The starting design was a helical minibinder of 78 residues, set against a DUF3293 domain-containing protein from Vibrio. All structures and binding effects described here were computed, and none was measured.

Target: MNINSTLWRHYRDVYFFINRELNLSQFAIITAWNPYSIKVSKEQNEKKNNALEQKFNDFNYCKLLVGDLKRTWLEESFAVEMPQNLAIELGKMVNQNAIYYVKNNQLYLISCLENNGSEMIGTLSQKIVIQKN

Starting design: DDDEELPEELASALKNGSDEEVVKAAKDILAKVAARGRPGRRMERMAEGLSDEQLKRFARIVQEDEELAEAMLALRGH

Folding the sequences together gives this model.
Amino acid sequence: MNINSTLWRHYRDVYFFINRELNLSQFAIITAWNPYSIKVSKEQNEKKNNALEQKFNDFNYCKLLVGDLKRTWLEESFAVEMPQNLAIELGKMVNQNAIYYVKNNQLYLISCLENNGSEMIGTLSQKIVIQKN
Amino acid sequence: DDDEELPEELASALKNGSDEEVVKAAKDILAKVAARGRPGRRMERMAEGLSDEQLKRFARIVQEDEELAEAMLALRGH
Repeated sequence: MNINSTLWRHYRDVYFFINRELNLSQFAIITAWNPYSIKVSKEQNEKKNNALEQKFNDFNYCKLLVGDLKRTWLEESFAVEMPQNLAIELGKMVNQNAIYYVKNNQLYLISCLENNGSEMIGTLSQKIVIQKN
Repeated sequence: DDDEELPEELASALKNGSDEEVVKAAKDILAKVAARGRPGRRMERMAEGLSDEQLKRFARIVQEDEELAEAMLALRGH
């Protein structure tokens, strides 16, 4: 099954809010919040992300927020330096429709559903918003 | 409170009902959320009671219904 085109369009329209530059080369941006874009409680989101974070013990990673430019929605997420195939497996494991992957400043949107379709949706630099304390 | 009945109706439809019954139950919840201006506490806990298979079924139904897909994305902003 492919991801609904409405969902895919919204996933392309994404921004990443960070408080310092990332020191990662090839990495996924992944969350366990709101499985399959179905809203769940904050308690469940925190529990799911805590479980996901435990998978990163041997990887360089940092936390960030993912959302739209106007911040009408925000999800606590991880930027984790790992191979793309492993990141896709984790995305499936945490019931996500899609993940992001970054290589050479190129930003890919990758389906976690059948066929794992992908699209280069721009550069990471175009989608980063740096927030100071 | 009507919130308690609507999440149970969706869970029942996912267990025993047709896809059309699931869509109706979901849209009834969304109408209540829209009237209230925020999701009810029961809506947020509904996914806790779903099996992995039920959650995947609901996700597929959302993929196939443009109105539900838009609504699920809108709910993330609350």

The binder met the target with its third, fourth and fifth helices. Helix 3 lay against the target's Lys39, Ser41 and Gln44. Helix 4 covered a target loop at Pro35, Tyr36 and Ile38, and its Gln63 hydrogen-bonded to the target's Asn4 and Asn97. Helix 5 rested on the target's Thr6, Leu7 and His10, reaching as far as Trp73.

## Mutant 1: A47P and E66R

Combining A47P with E66R gave a large predicted loss. The binder's Glu66 had hydrogen-bonded to target Thr6, which arginine only grazed. Proline gave up a light touch on target Val40 and, lacking a backbone NH, may have distorted helix 3. Either change could have been responsible.

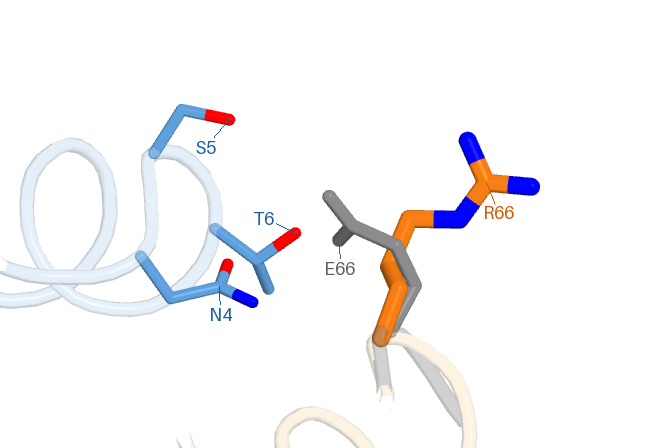
E66R near target Asn4, Ser5 and Thr6, with the old side chain gray, the new one orange and target residues blue. Only one of the repeated predictions is pictured each time, with dashes for its possible hydrogen bonds; a bond that most other predictions lack is treated as absent in the text.

## Mutant 2: M43E and A69Y

M43E with A69Y also brought a large predicted loss, and the binder could not be placed reliably. Its Met43 had made no lasting target contact, whereas Ala69 had sat against target Leu7. Tyrosine may have been too bulky for that spot on helix 5.

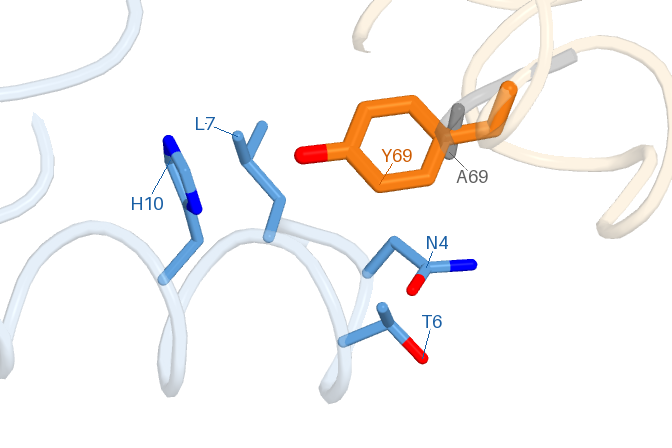
A69Y with target Thr6, Leu7 and His10.

## Mutant 3: L73I and G77K

The helix 5 changes L73I and G77K produced a predicted gain. Isoleucine kept leucine's contacts with target Thr6, Leu7 and His10, while lysine supplied a side chain to lie against target Thr72, which glycine had hardly reached. The binder also gained hydrogen bonds from Arg76 to target His10 and from the Leu75 backbone to target Lys39, suggesting a better-seated helix end. This mutant became the current lead.

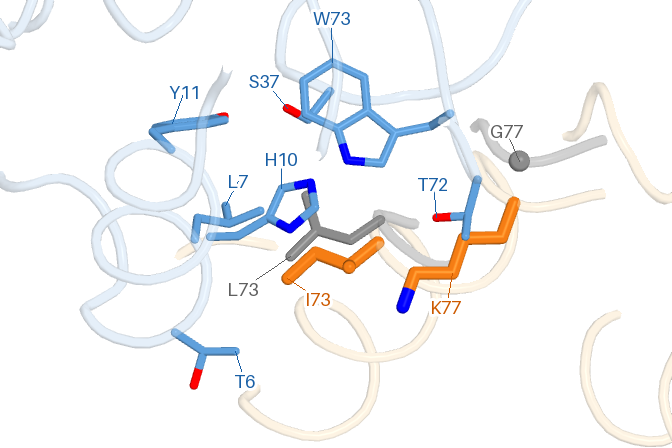
L73I and G77K with target Thr6, Leu7, His10 and Thr72.

## Mutant 4: A59Y and M72H

A59Y and M72H together caused a large predicted loss and left the binding arrangement uncertain. In the current lead, Ala59 lay against target Tyr36 and Met72 against target Ile38. A big ring at the first site may have crowded the loop, and polar histidine at the second may have matched isoleucine poorly.

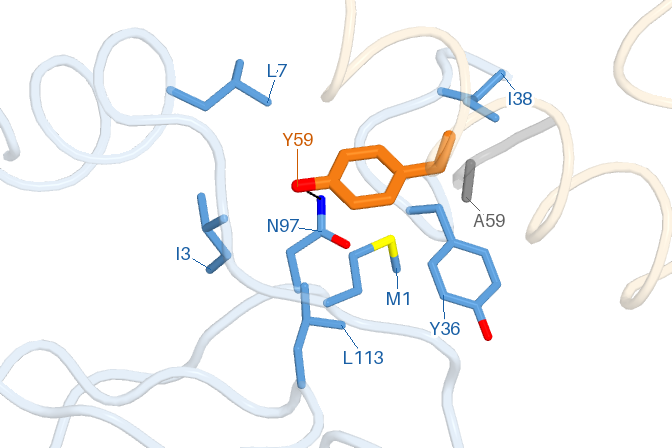
A59Y with target Tyr36, Ile38 and Asn97.

## Mutant 5: R60E and Q63N

With R60E and Q63N, predicted binding was essentially unchanged, and neither was kept. Binder position 60 touched target Met1 with either charge. The shorter Asn63 preserved the hydrogen bonds to target Asn4, but lost the one to Asn97 along with the packing against Met1 and Ile3.

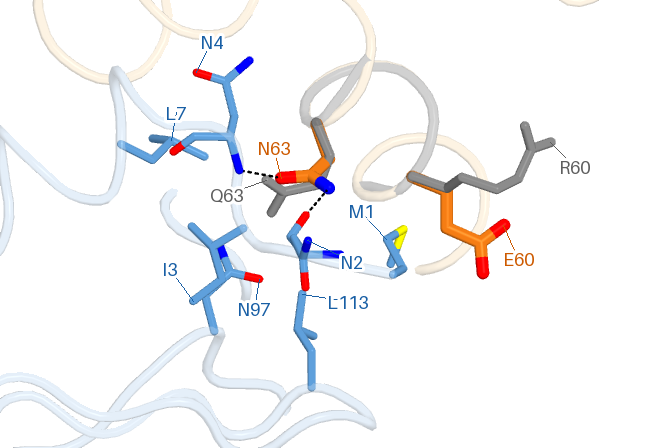
Q63N and R60E with target Met1, Ile3, Asn4 and Asn97.

## Mutant 6: K56R and A59V

Making K56R and A59V in helix 4 led to a large predicted loss. Both original residues had leaned on target Tyr36; valine still did, but arginine found no stable partner. Helix 3 also lost packing against target Ile38, Ser41 and Gln44, so the branched valine may have shifted the way the binder sat.

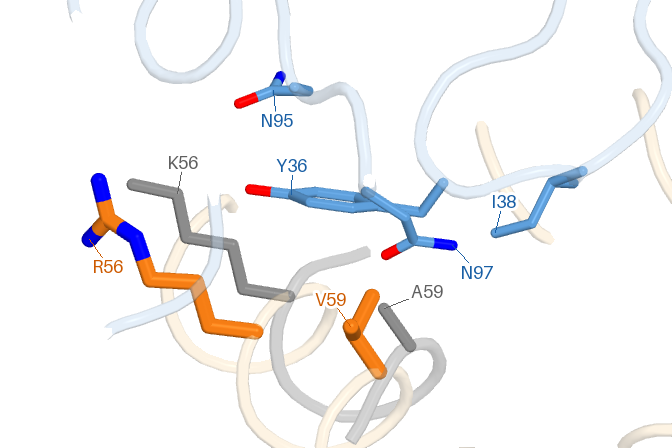
A59V and K56R with target Tyr36 and Ile38.

## Mutant 7: A59G and R76L

A59G paired with R76L yielded a predicted gain. Glycine only skimmed target Tyr36, where alanine had packed. The binder's Arg76 had engaged target His10 and Trp73 and formed a salt bridge with target Glu75; leucine settled instead against the target loop at Asn34, Ser37 and Lys39. Close packing there may have outweighed an exposed charge pair, although glycine's share could not be separated. Both changes entered the current lead.

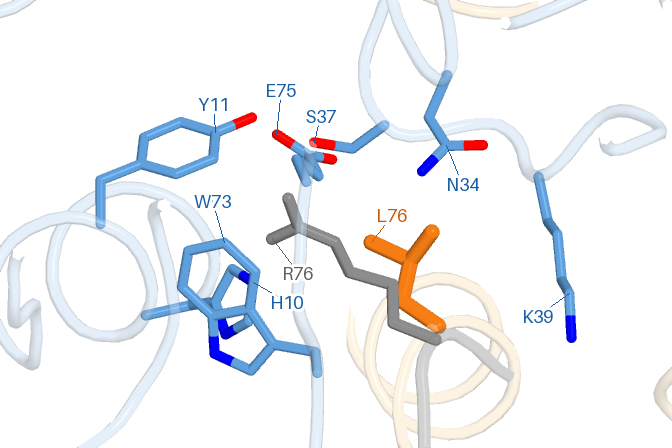
R76L with target His10, Asn34, Ser37, Lys39 and Glu75.

## Mutant 8: L55W and L75W

Introducing two tryptophans, L55W and L75W, resulted in a predicted loss. Where the leucines had made only glancing contact, binder Trp55 covered target Pro35, Tyr36, Ile38 and Val40, and binder Trp75 met target Lys39. These fuller contacts did not explain the result: touching more of a target need not mean fitting it better.

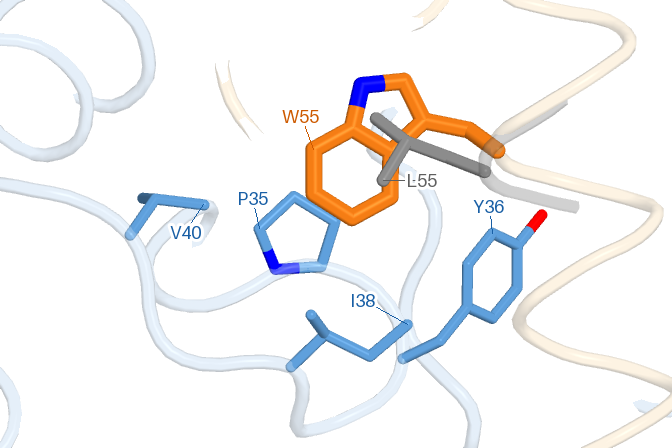
L55W with target Pro35, Tyr36, Ile38 and Val40.

## Mutant 9: F58W and K77T

For F58W with K77T, the outcome was a predicted loss. Tryptophan kept phenylalanine's contact with target Ile38, and threonine kept lysine's with target Thr72 and Trp73. The binder's Glu44 stopped packing against target Ser41, but the contacts offered no clear cause.

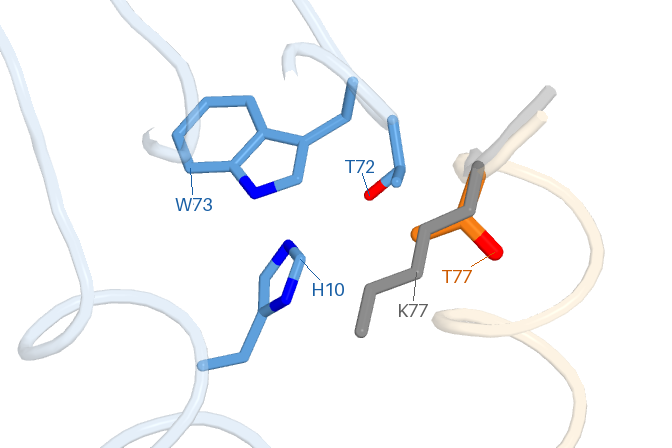
K77T with target His10, Thr72 and Trp73.

## Mutant 10: A47Y and Q63H

A47Y and Q63H came out as a predicted loss. Tyrosine pressed against target Ile38, which alanine had merely brushed. Histidine retained glutamine's hydrogen bonds to target Asn4 and Asn97 and added contact with Leu113. Nothing obvious was broken, so any cost of fitting the rings was not visible in the contacts.

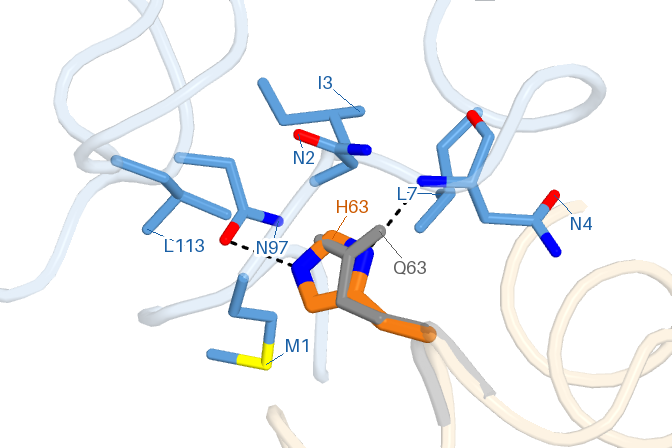
Q63H with target Asn4, Asn97 and Leu113.

## Mutant 11: G59D and E66Y

G59D plus E66Y gave a large predicted loss, with no dependable model of the complex. Aspartate would have put a charge near target Tyr36 and Ile38, where shedding water could be costly. Tyrosine replaced a binder carboxylate that had hydrogen-bonded to target Asn4 and Thr6.

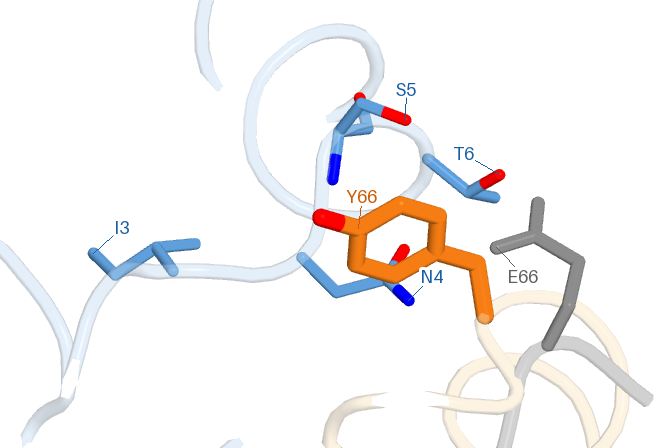
E66Y laid onto the earlier design's pose, with target Asn4 and Thr6.

## Mutant 12: D52H and L76N

D52H and L76N led to a predicted loss. Binder position 52 stayed in faint contact with target Asn95. Asparagine at binder position 76 traded leucine's packing against target Asn34, Ser37 and Lys39 for a hydrogen bond to Asn34, and the neighboring Lys77 came away from target Trp73. That suggested a preference for nonpolar packing at position 76.

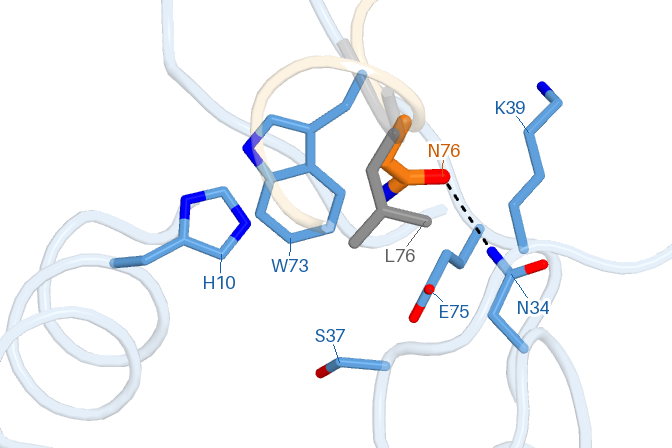
L76N with target Asn34, Ser37 and Lys39.

## Mutant 13: A47Y and V62N

A47Y, this time with V62N, again produced a predicted loss. Tyrosine lay against target Ile38 and Val40. The binder's Asn62 made a backbone hydrogen bond to target Asn4, while its Glu66 lost one to that residue. The repeat cast suspicion on tyrosine, though replacing a nonpolar valine near target Leu7 may also have mattered.

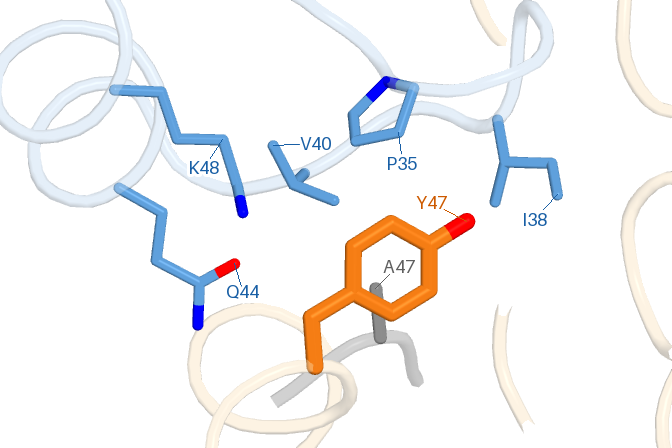
A47Y with target Ile38 and Val40, the old binder laid onto the new pose.

## Mutant 14: A47T and E48D

In helix 3, A47T and E48D delivered a predicted gain. Threonine turned alanine's light touch into packing against target Ile38 and a hydrogen bond to the backbone of target Lys39. The binder's Glu48 had no consistent partner by this stage, but aspartate hydrogen-bonded to the backbone and side chain of target Ser41 and touched Gln44. Short polar side chains seemed to have the reach this loop required. Both were carried into the current lead.

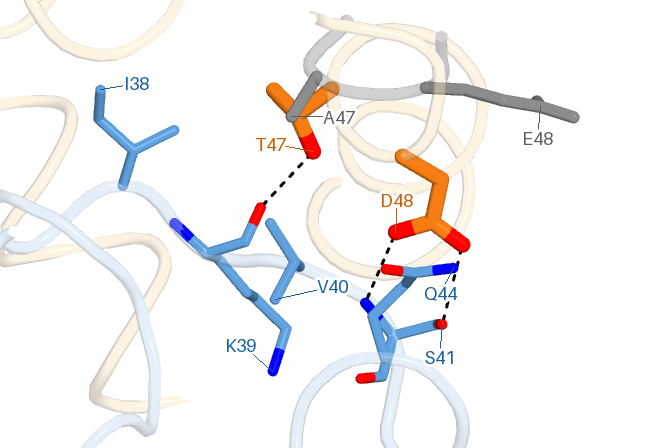
A47T and E48D with target Ile38, Lys39, Ser41 and Gln44.

## Mutant 15: Q63N and L75I

Q63N with L75I left predicted binding about level, so the current lead stayed. Asparagine exchanged glutamine's hydrogen bond to target Asn97 for one to the backbone of target Asn2, while holding on to Asn4. Isoleucine sat more firmly on target Lys39, but binder Leu55 slipped off target Tyr36. These shifts may have canceled out.

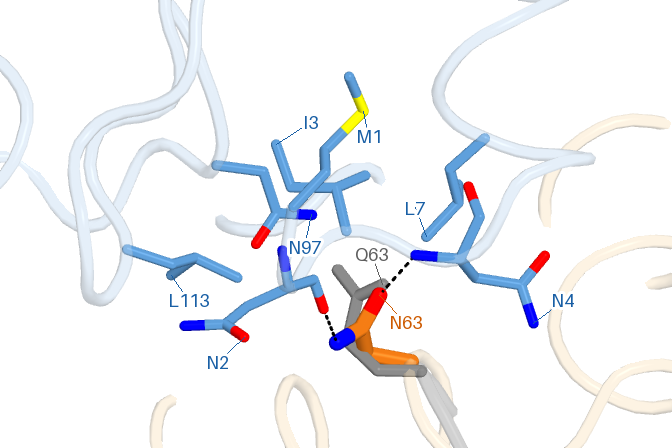
Q63N with target Asn2, Asn4 and Asn97.

## Mutant 16: Q63N and D65N

Pairing Q63N with D65N made no appreciable predicted difference, and the mutant was set aside. Binder Asn63 made the same exchange of hydrogen bonds. Position 65, in a binder loop, went from no regular contact to grazing target Asn4, consistent with a peripheral role.

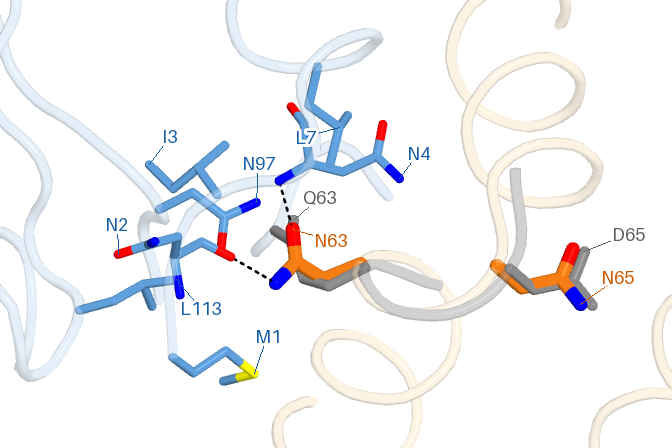
Q63N and D65N with target Asn2, Ile3 and Asn4.

## Mutant 17: Q63N and E64A

Q63N and E64A amounted to a predicted loss. Asparagine again bonded to target Asn2 and Asn4, and alanine gave up a faint contact with target Met1. Farther away, binder Glu44 lost its salt bridge to target Lys39, and binder Asp48 its bond to the backbone of target Ser41. That loosening of helix 3 may have contributed.

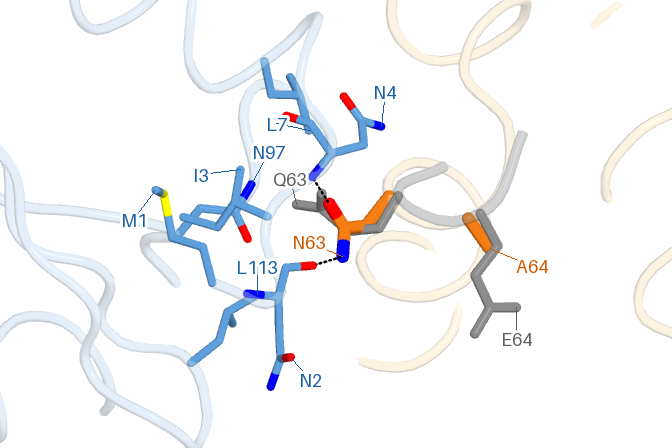
Q63N and E64A with target Met1, Asn2 and Asn4.

## Mutant 18: R60E and Q63N

Repeated on the current lead, R60E and Q63N now gave a predicted loss. Both residues still touched target Met1, but the hydrogen bond to target Asn97 was gone, as was binder Leu55's packing against target Tyr36. The same pair had been neutral earlier, so its effect appeared to depend on the rest of the binder.

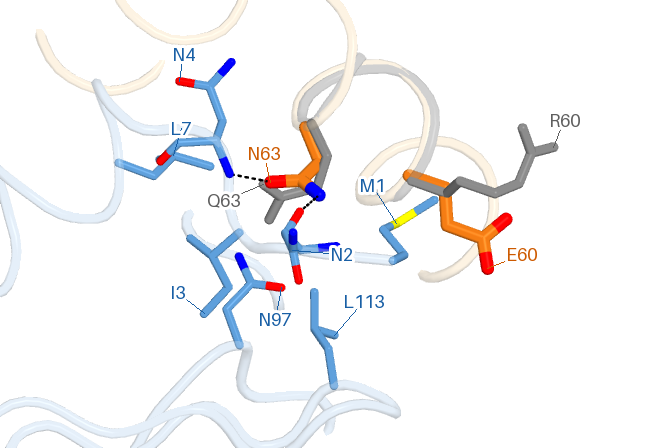
Q63N and R60E with target Met1, Asn4 and Asn97.

## Mutant 19: Q63R and E64L

Q63R and E64L were predicted to be roughly neutral and were not adopted. Arginine kept a hydrogen bond to target Asn97 and reached Leu113, but lost glutamine's bond to the target's Asn4 backbone. Leucine packed against target Met1, perhaps making up for the contact that binder position 63 had given up there.

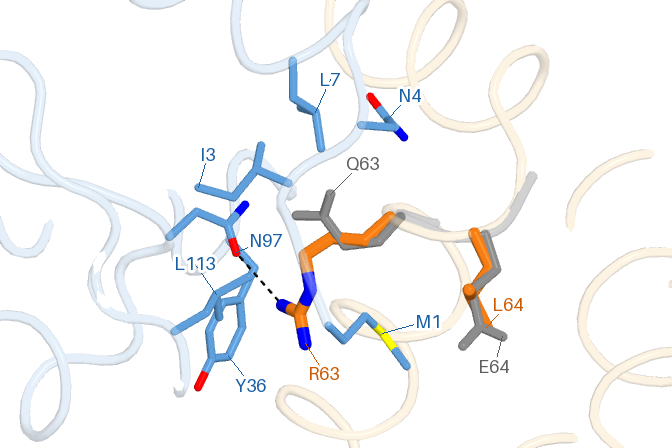
Q63R and E64L with target Met1, Asn4, Asn97 and Leu113.

## The final design

Mutant 14 was the best overall. It carried A47T, E48D, A59G, L73I, R76L and G77K, with a confidently modelled interface and a large predicted gain over the start.

Final design: DDDEELPEELASALKNGSDEEVVKAAKDILAKVAARGRPGRRMERMTDGLSDEQLKRFGRIVQEDEELAEAMIALLKH

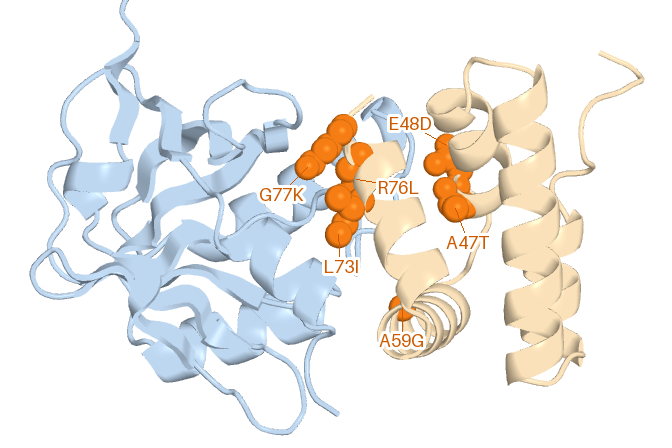
The final complex, with the target pale blue, the binder pale orange and side chains that differ from the start as orange spheres.

The predictions favored a binder that closely followed the target loop from Asn34 to Ser41. On the binder, that meant short hydrogen-bonding side chains at 47 and 48, an acidic Glu44 opposite target Lys39, and nonpolar Leu55, Phe58 and Leu76 against the loop, with minimal bulk at 59. The target's N-terminal region was held by the binder's polar Gln63 and Glu66 and aliphatic Ile73, while binder Lys77 covered target Thr72 and Trp73. Position 63 sometimes tolerated asparagine or arginine, without predicted benefit.

Because changes came in pairs, the lessons for single positions remained inferences. The predictions went most strongly against mutants that put anything larger than alanine at binder position 59, replaced Glu66 or placed tyrosine at 69. They also disfavored those with proline or tyrosine at 47, asparagine at 76, or added tryptophans along the target loop, even where the bigger side chains made more contact.